Side-chain replacements in a minibinder against a DUF5615 protein

The target is a DUF5615 domain-containing protein from Terriglobia, and the sequence used may be one domain of it. The site combines a helical surface, a neighbouring strand and the loops beside them. The structures and binding effects described here all come from computation, not from measurement.

Target sequence: MIALLLDQGLAPGAAAILRERGFDAIHVIEIGLDRADDSDILAAARLQNRTCVTLDHDFHTHLAVAGQGRPSVILLRIEGLVAAEQADLIGSICINCDALLTEGAAVSADGRSLRVRRLPLR

Starting binder, 76 residues: QKKKRRKIKKIIRRIPIFLQALPNLNLGGAEEFELFFTPDGRILLIIDGEIEEVEVTEEEEEEEEEELEKKKKKKQ

Predicted structure:
């Protein structure tokens, strides 16, 4: 089961709910990165072998520039989710994409599509 | 706000359908794939930019079963 790092765009409560459900999930506020740049958050996720979860489209740009096979990233392109809904979606992605996220992948989800790209991005 | 919440709940229901389809797909060595939900309720699979049709939904399966049942009744 992959470990998770949720960025500032997600509710801290979503990380707590994921932990109650047995996921190894932390929010950036819990490790003092709540005001950090995207590159610092990605570096922390890679160092700790965590999949980063974000609402920020720019994370995929940072992955492309870095050209590396990790960390995996989950981008949620859905606005207005409450903490429990965030946890539900993130948990479902982790369960169903476990092998892909372990190997290195960028997963994005919106209301009309689910897209997966293996890392490193070309 | 009630309409916005209903729209969000519809979106949340679609994503698990996409995710449940993933383990049953033969993705091979594909670097990129996308599952797309069309407005008419079909699911399209796009592998490395090429479209593959995956049109298995619960509604479509029910309609196919109903059509088969209607055909049986006609034979009687």
């Amino acid at each position: 089961m992959i470990a998770l790092l949720l960025d500032q765009g997600l509710a801290p409560g979503a990380a707590a709910i994921l932990r109650e459900r047995g996921f190894d999930a932390i929010h950036v506020i819990e490790i003092g990165l709540d005001r950090a740049d995207d590159s610092d958050i990605l570096a922390a996720a890679r160092l700790q072998n965590r999949t980063c979860v974000t609402l920020d489209h720019d994370f995929h740009t940072h992955l492309a520039v870095a050209g590396q096979g990790r960390p995996s990233v989950i981008l949620l392109r859905i606005e207005g989710l409450v903490a429990a809904e965030q946890a539900d979606l993130i948990g479902s992605i982790c369960i169903n994409c476990d092998a892909l996220l372990t190997e290195g992948a960028a997963v994005s989800a919106d209301g009309r599509s689910l897209r997966v790209r293996r890392l490193p991005l070309r | 706000q009630k309409k916005k919440r209903r729209k969000i709940k519809k979106i949340i229901r679609r994503i698990p359908i996409f995710l449940q389809a993933l383990p049953n797909l033969n993705l091979g060595g594909a670097e990129e794939f996308e599952l797309f939900f069309t407005p008419d309720g079909r699911i399209l699979l796009i592998i490395d930019g090429e479209i593959e049709e995956v049109e298995v939904t619960e509604e479509e399966e029910e309609e196919e079963e109903e059509e088969l049942e209607k055909k049986k009744k006609k034979k009687q």

At the start, the binder's first helix lies across the target's Leu89, Ile93 and Leu114, and its first strand pairs with the target's backbone from Arg112 to Arg118. Each mutant is made from the best design so far and compared with it.

The first mutant is P23N+F33I, and predicted binding is improved. In the binder's first helix, Pro23 only grazes the target's Asn96, whereas Asn23 rests against it and forms a hydrogen bond. In the strand, Ile33 keeps the backbone bond and contact with the target's Val116 but gives up Phe33's contact with Leu100. Binder Glu32 also loses its salt bridge to Arg117. The new hydrogen bond may help, though the replacements cannot be credited separately. Both are carried forward.

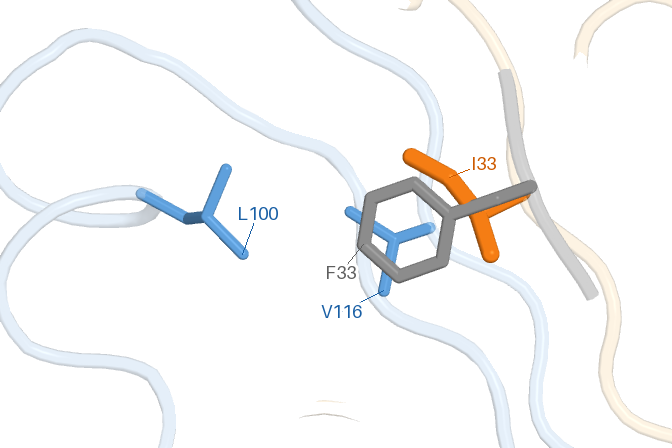
F33I beside the target's Leu100 and Val116, with the old side chain gray, the new one orange and target residues blue. Dashes in these pictures mark polar contacts in a single prediction; the description keeps to bonds found in a majority of the models.

With N23A+F37D, predicted binding is essentially unchanged. Ala23 loses the hydrogen bond to the target's Asn96 and hardly reaches it, which suggests that this bond is dispensable. Asp37 keeps the bond to the target's Arg112, as a link between backbones needs no particular side chain. Neither replacement is kept.

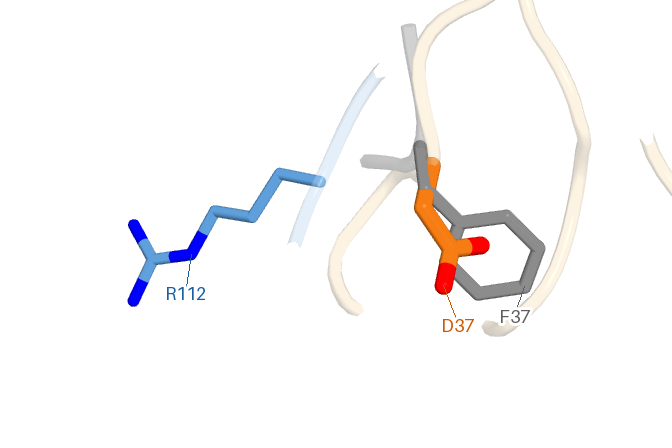
F37D next to the target's Arg112.

F18S+F37Y gives a large predicted loss. The mutant cannot be placed reliably on the target, so its contacts are unknown. The original Phe18, in the binder's helix, covers the target's Arg112, Ser113 and Leu114, a surface that small, polar serine would probably leave exposed. A contribution from Tyr37 in the strand cannot be excluded.

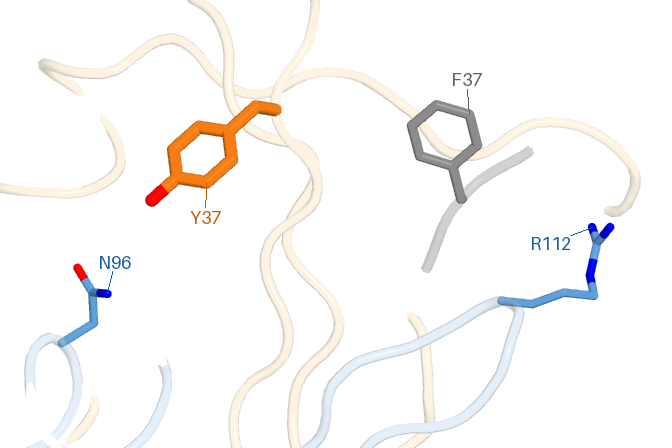
F37Y laid onto the earlier design's pose, with the target's Asn96 and Arg112.

Predicted binding is reduced for F18I+N23S. Ile18 still meets the target's Ser113 and Leu114 but not Arg112, and Ser23 touches Asn96 without a hydrogen bond. Elsewhere, binder Ile12 leaves Leu89 and binder Arg14 loses its bond to the backbone of Gly111. Since alanine was tolerated at 23, the likelier cause is that branched isoleucine fills the space less well than a flat ring.

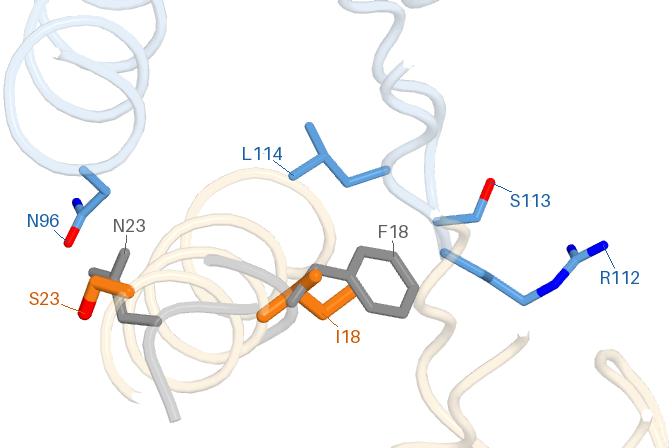
F18I+N23S with the target's Asn96, Arg112, Ser113 and Leu114.

For L22F+E31D, the result is a large predicted loss. Phe22, in the helix, presses against the target's Cys97, Leu100 and Val116, which Leu22 only brushes. Asp31, in the loop before the strand, keeps the backbone bond to the target's Arg118 and adds a salt bridge to Arg122. However, the binder's Ile12, Arg14 and Leu27 lose their contacts with Leu89, Gly111 and Leu100, respectively. The bulkier ring may be shifting the helix, although it is not tested alone.

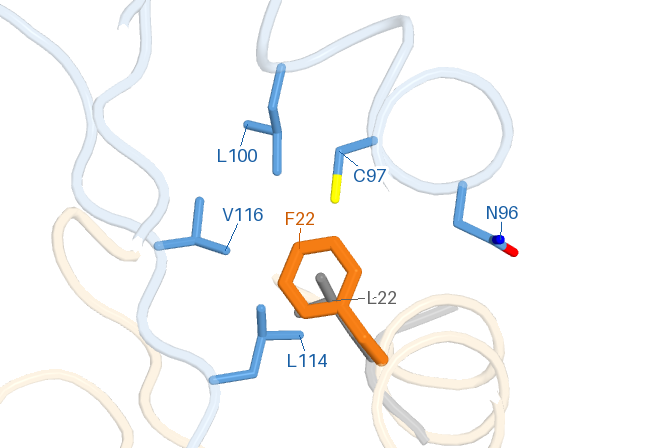
L22F among the target's Asn96, Cys97, Leu100, Leu114 and Val116.

The single replacement E32D improves predicted binding. In the binder's strand, Glu32 lies against the target's Arg117, and Asp32 keeps that contact while forming a salt bridge with Arg115. An acid is a natural partner for these arginines, and the shorter side chain may sit more comfortably between them. Asp32 is carried forward.

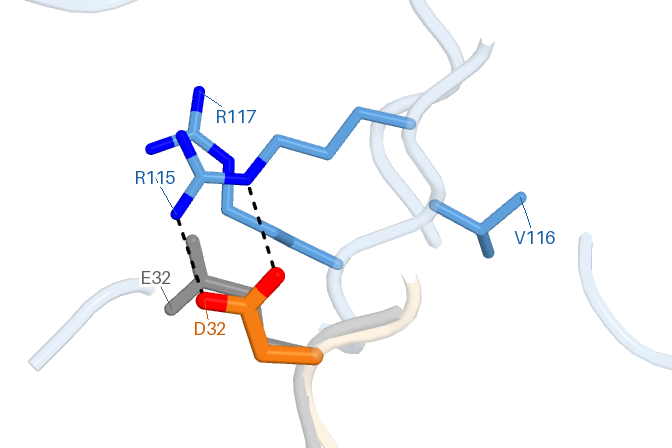
E32D alongside the target's Arg115, Val116 and Arg117.

I11L+F36M leaves predicted binding about where it was. Leu11, in the helix, meets the target's Ile78 and Gly111 as isoleucine does, and Met36, in the strand, takes over the ring's contact with Ser113. Binder Ile15 gains a contact with Ala109. These hydrophobic exchanges appear roughly equivalent, and neither is adopted.

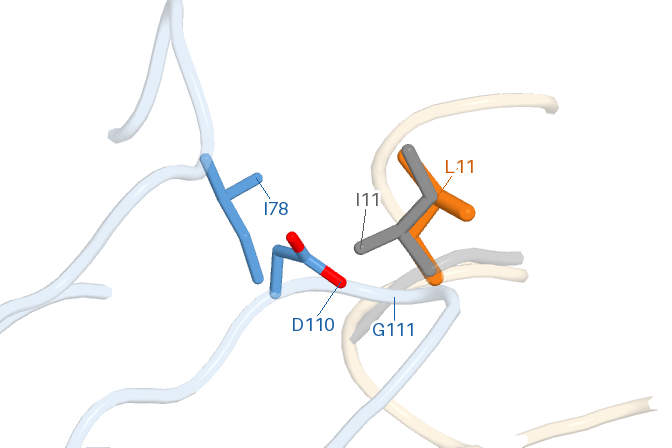
I11L near the target's Ile78, Asp110 and Gly111.

With D32P+F36M, predicted binding is greatly reduced, and no dependable bound arrangement emerges. Met36 was tolerated in the previous mutant, so suspicion falls on Pro32. Proline cannot form aspartate's salt bridge with the target's Arg115. Perhaps more importantly, it restricts the backbone between binder residues 31 and 33, which both hydrogen-bond to the target's strand.

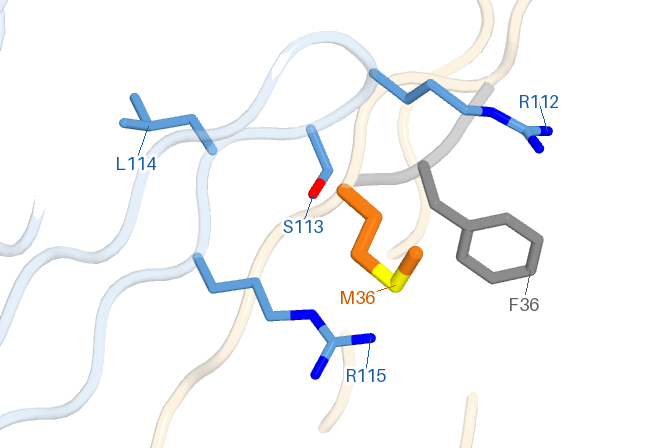
F36M with the target's Arg112, Ser113, Leu114 and Arg115.

F18A+N23R+D32E brings a predicted loss. Of the target residues under Phe18, Ala18 reaches only Leu114. Arg23 touches Asn96 without a hydrogen bond, and the binder's Glu34, Phe36 and Phe37 rearrange their contacts along the strand. Glu32 keeps both the Arg115 salt bridge and the Arg117 contact, so that bridge is not unique to aspartate. Removing the ring and undoing an earlier gain may both contribute.

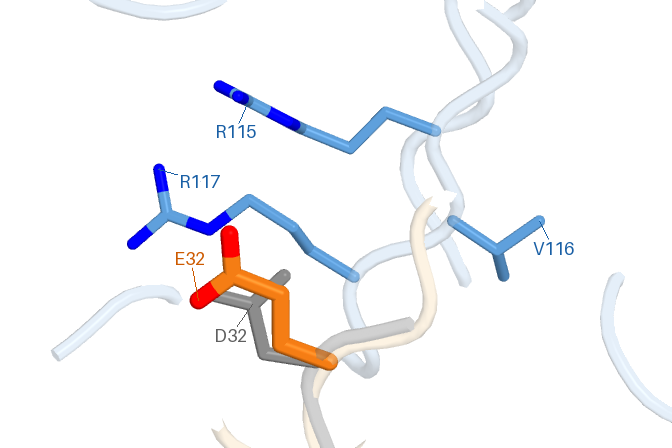
D32E beside the target's Arg115, Val116 and Arg117.

Predicted binding holds steady with D32L+F36I. Leu32 stays against the target's Arg117 but cannot form a salt bridge with Arg115. Ile36 makes only glancing contact where Phe36 rested on Ser113, while binder Phe37 settles against Arg112. Either the charge at 32 is not essential or the other changes offset its removal. The best design so far stays as it is.

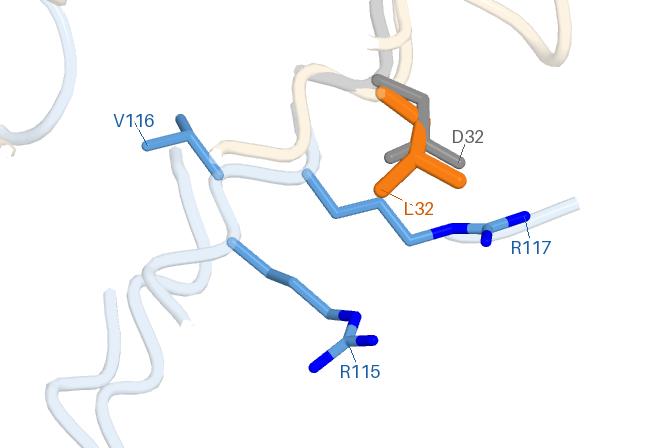
D32L with the target's Arg115, Val116 and Arg117.

The mutant I11Y+G29N+F36I shows a predicted gain. Tyr11 lies against the same target residues as isoleucine, Ile78 and Gly111. Loop position 29 has no lasting target contact as either glycine or asparagine. Ile36 only skims Arg112 and Ser113, and binder Leu19 loses its contact with Leu114. The contacts do not explain the gain, and all three replacements go forward together.

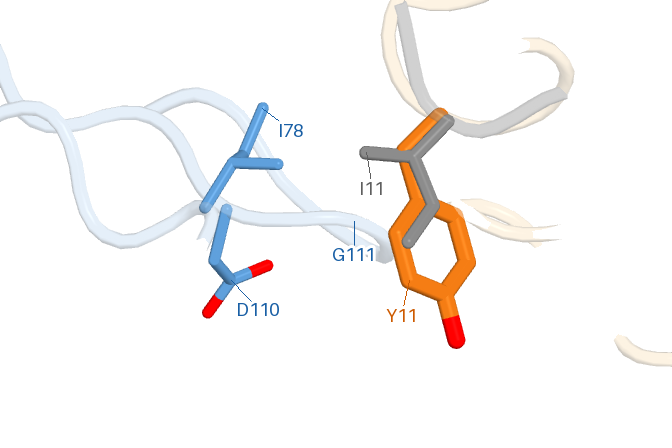
I11Y next to the target's Ile78, Asp110 and Gly111.

F18W, made alone, sharply reduces predicted binding. Trp18 holds no consistent contact with the target, where Phe18 covered Arg112, Ser113 and Leu114. The binder's Tyr11, Pro16 and Leu19 find new contacts with Ser113, Ser92 and Leu114, but its Ile8 leaves Gly80 and its Ile12 leaves Leu81 and Leu89. The larger ring system probably does not fit, forcing the helix to shift.

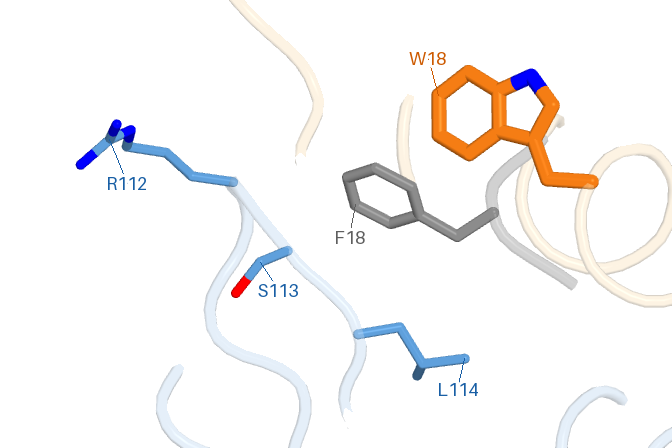
F18W with the target's Arg112, Ser113 and Leu114.

Y11I+F18A+E31D results in a predicted loss. Ile11 keeps the contacts with the target's Ile78 and Gly111, and Asp31 keeps the backbone bond to Arg118. Ala18 again reaches only Leu114, while binder Leu19 regains Leu114 and binder Ile15 loses Ile78. The missing ring is a plausible cause, since every mutant lacking Phe18 has a poorer prediction, though the other replacements may share in it.

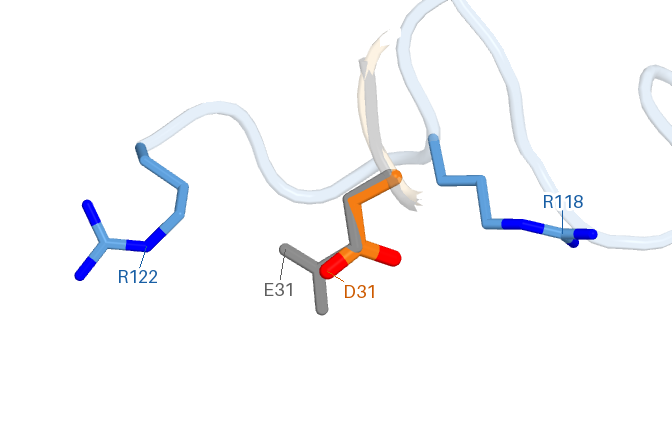
E31D near the target's Arg118 and Arg122.

For P16K+L35F, predicted binding is improved. Pro16 has no stable contact with the target, whereas Lys16 forms a salt bridge with its Asp88. Removing proline may also steady the binder's helix. Phe35 keeps the strand's backbone bond to the target's Leu114. Binder Ile15 trades Ile78 for Ala109 and Leu19 returns to Leu114, while Phe18 loses Arg112 and Asn23 loses its hydrogen bond to Asn96. The lysine offers a reasonable explanation but is not isolated, and both replacements are kept.

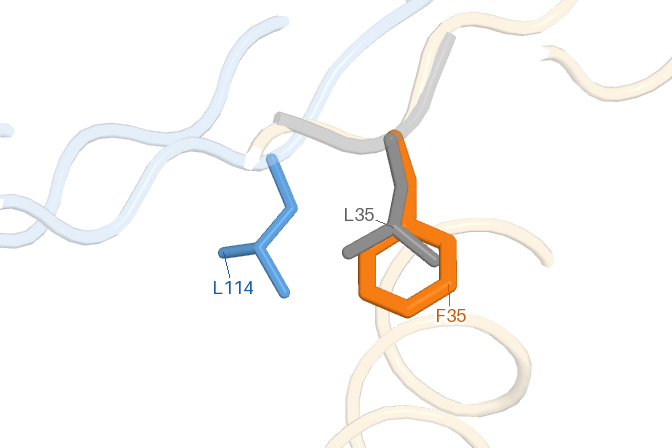
L35F beside the target's Leu114.

Y11I+K72E makes no appreciable difference to predicted binding. Ile11 meets the target's Ile78 and Gly111 just as tyrosine does, and position 72, in the binder's second helix, makes no sustained target contact with either charge. Tyrosine therefore seems unnecessary at 11, although the best design so far retains it.

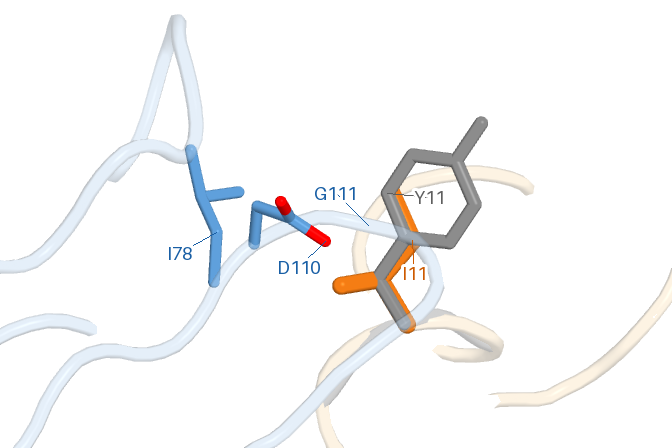
Y11I with the target's Ile78, Asp110 and Gly111.

With I8R+Y11I+K74V, predicted binding is about the same. In the first helix, Ile8 simply rests against the target's Gly80, whereas Arg8 hydrogen-bonds to its backbone, touches Leu81 and forms a salt bridge with Glu85. Binder Arg5 loses those same bonds to Gly80 and Glu85, so one arginine appears merely to take over from another. Ile11 keeps tyrosine's contacts, and position 74 in the second helix engages the target neither before nor after. None of these is kept.

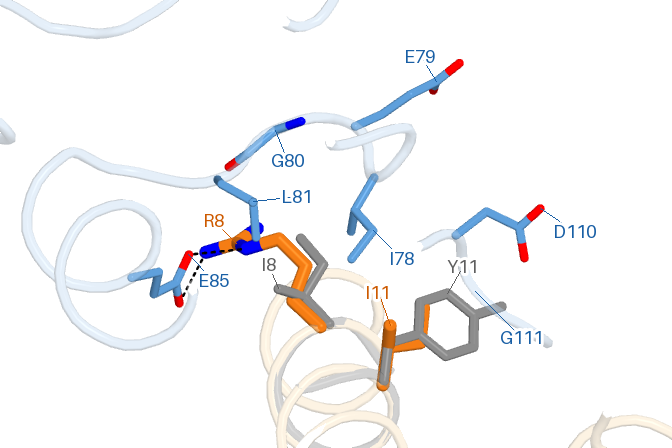
I8R+Y11I with the target's Ile78, Glu79, Gly80, Leu81, Glu85, Asp110 and Gly111.

The best design overall carries I11Y+P16K+P23N+G29N+E32D+F33I+L35F+F36I. Its predicted binding is greatly improved over the start, and its interface is modelled with confidence.

Final binder: QKKKRRKIKKYIRRIKIFLQALNNLNLGNAEDIEFIFTPDGRILLIIDGEIEEVEVTEEEEEEEEEELEKKKKKKQ

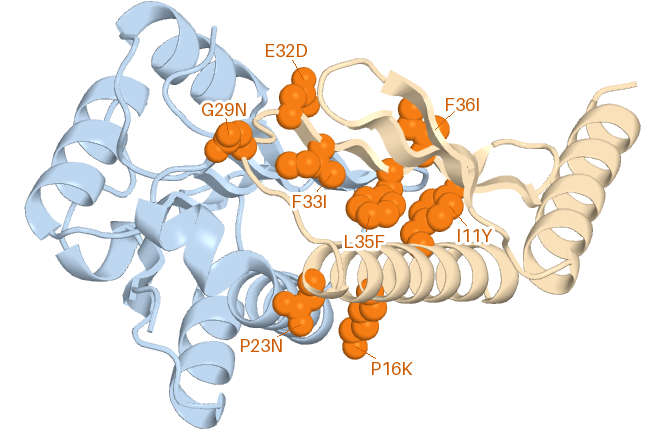
The whole final complex, with the target pale blue, the binder pale orange and the side chains that differ from the start as orange spheres.

Against this target, the predictions favor a hydrophobic helix face beside a paired strand. Phenylalanine at binder position 18, over the target's Ser113 and Leu114, is the clearest preference. The binder's Ile12, Ile15 and Leu19 cover the target's Leu81, Leu89 and Ile93, and its Leu27 meets Leu100. Position 11 accepts isoleucine, leucine or tyrosine. The backbones of binder residues 31, 33, 35 and 37 bond to the target's Arg118, Val116, Leu114 and Arg112, while side chains at 23, 36 and 37 have some latitude.

Around this core, the predictions favor complementary charges: an arginine at binder position 5 or 8 for the target's Glu85, a lysine at 16 for Asp88, and aspartate over glutamate at 32 near Arg115, although leucine there is tolerated alongside Ile36. They argue against tryptophan or smaller side chains at 18 and, from combined replacements only, against proline at 32 and phenylalanine at 22.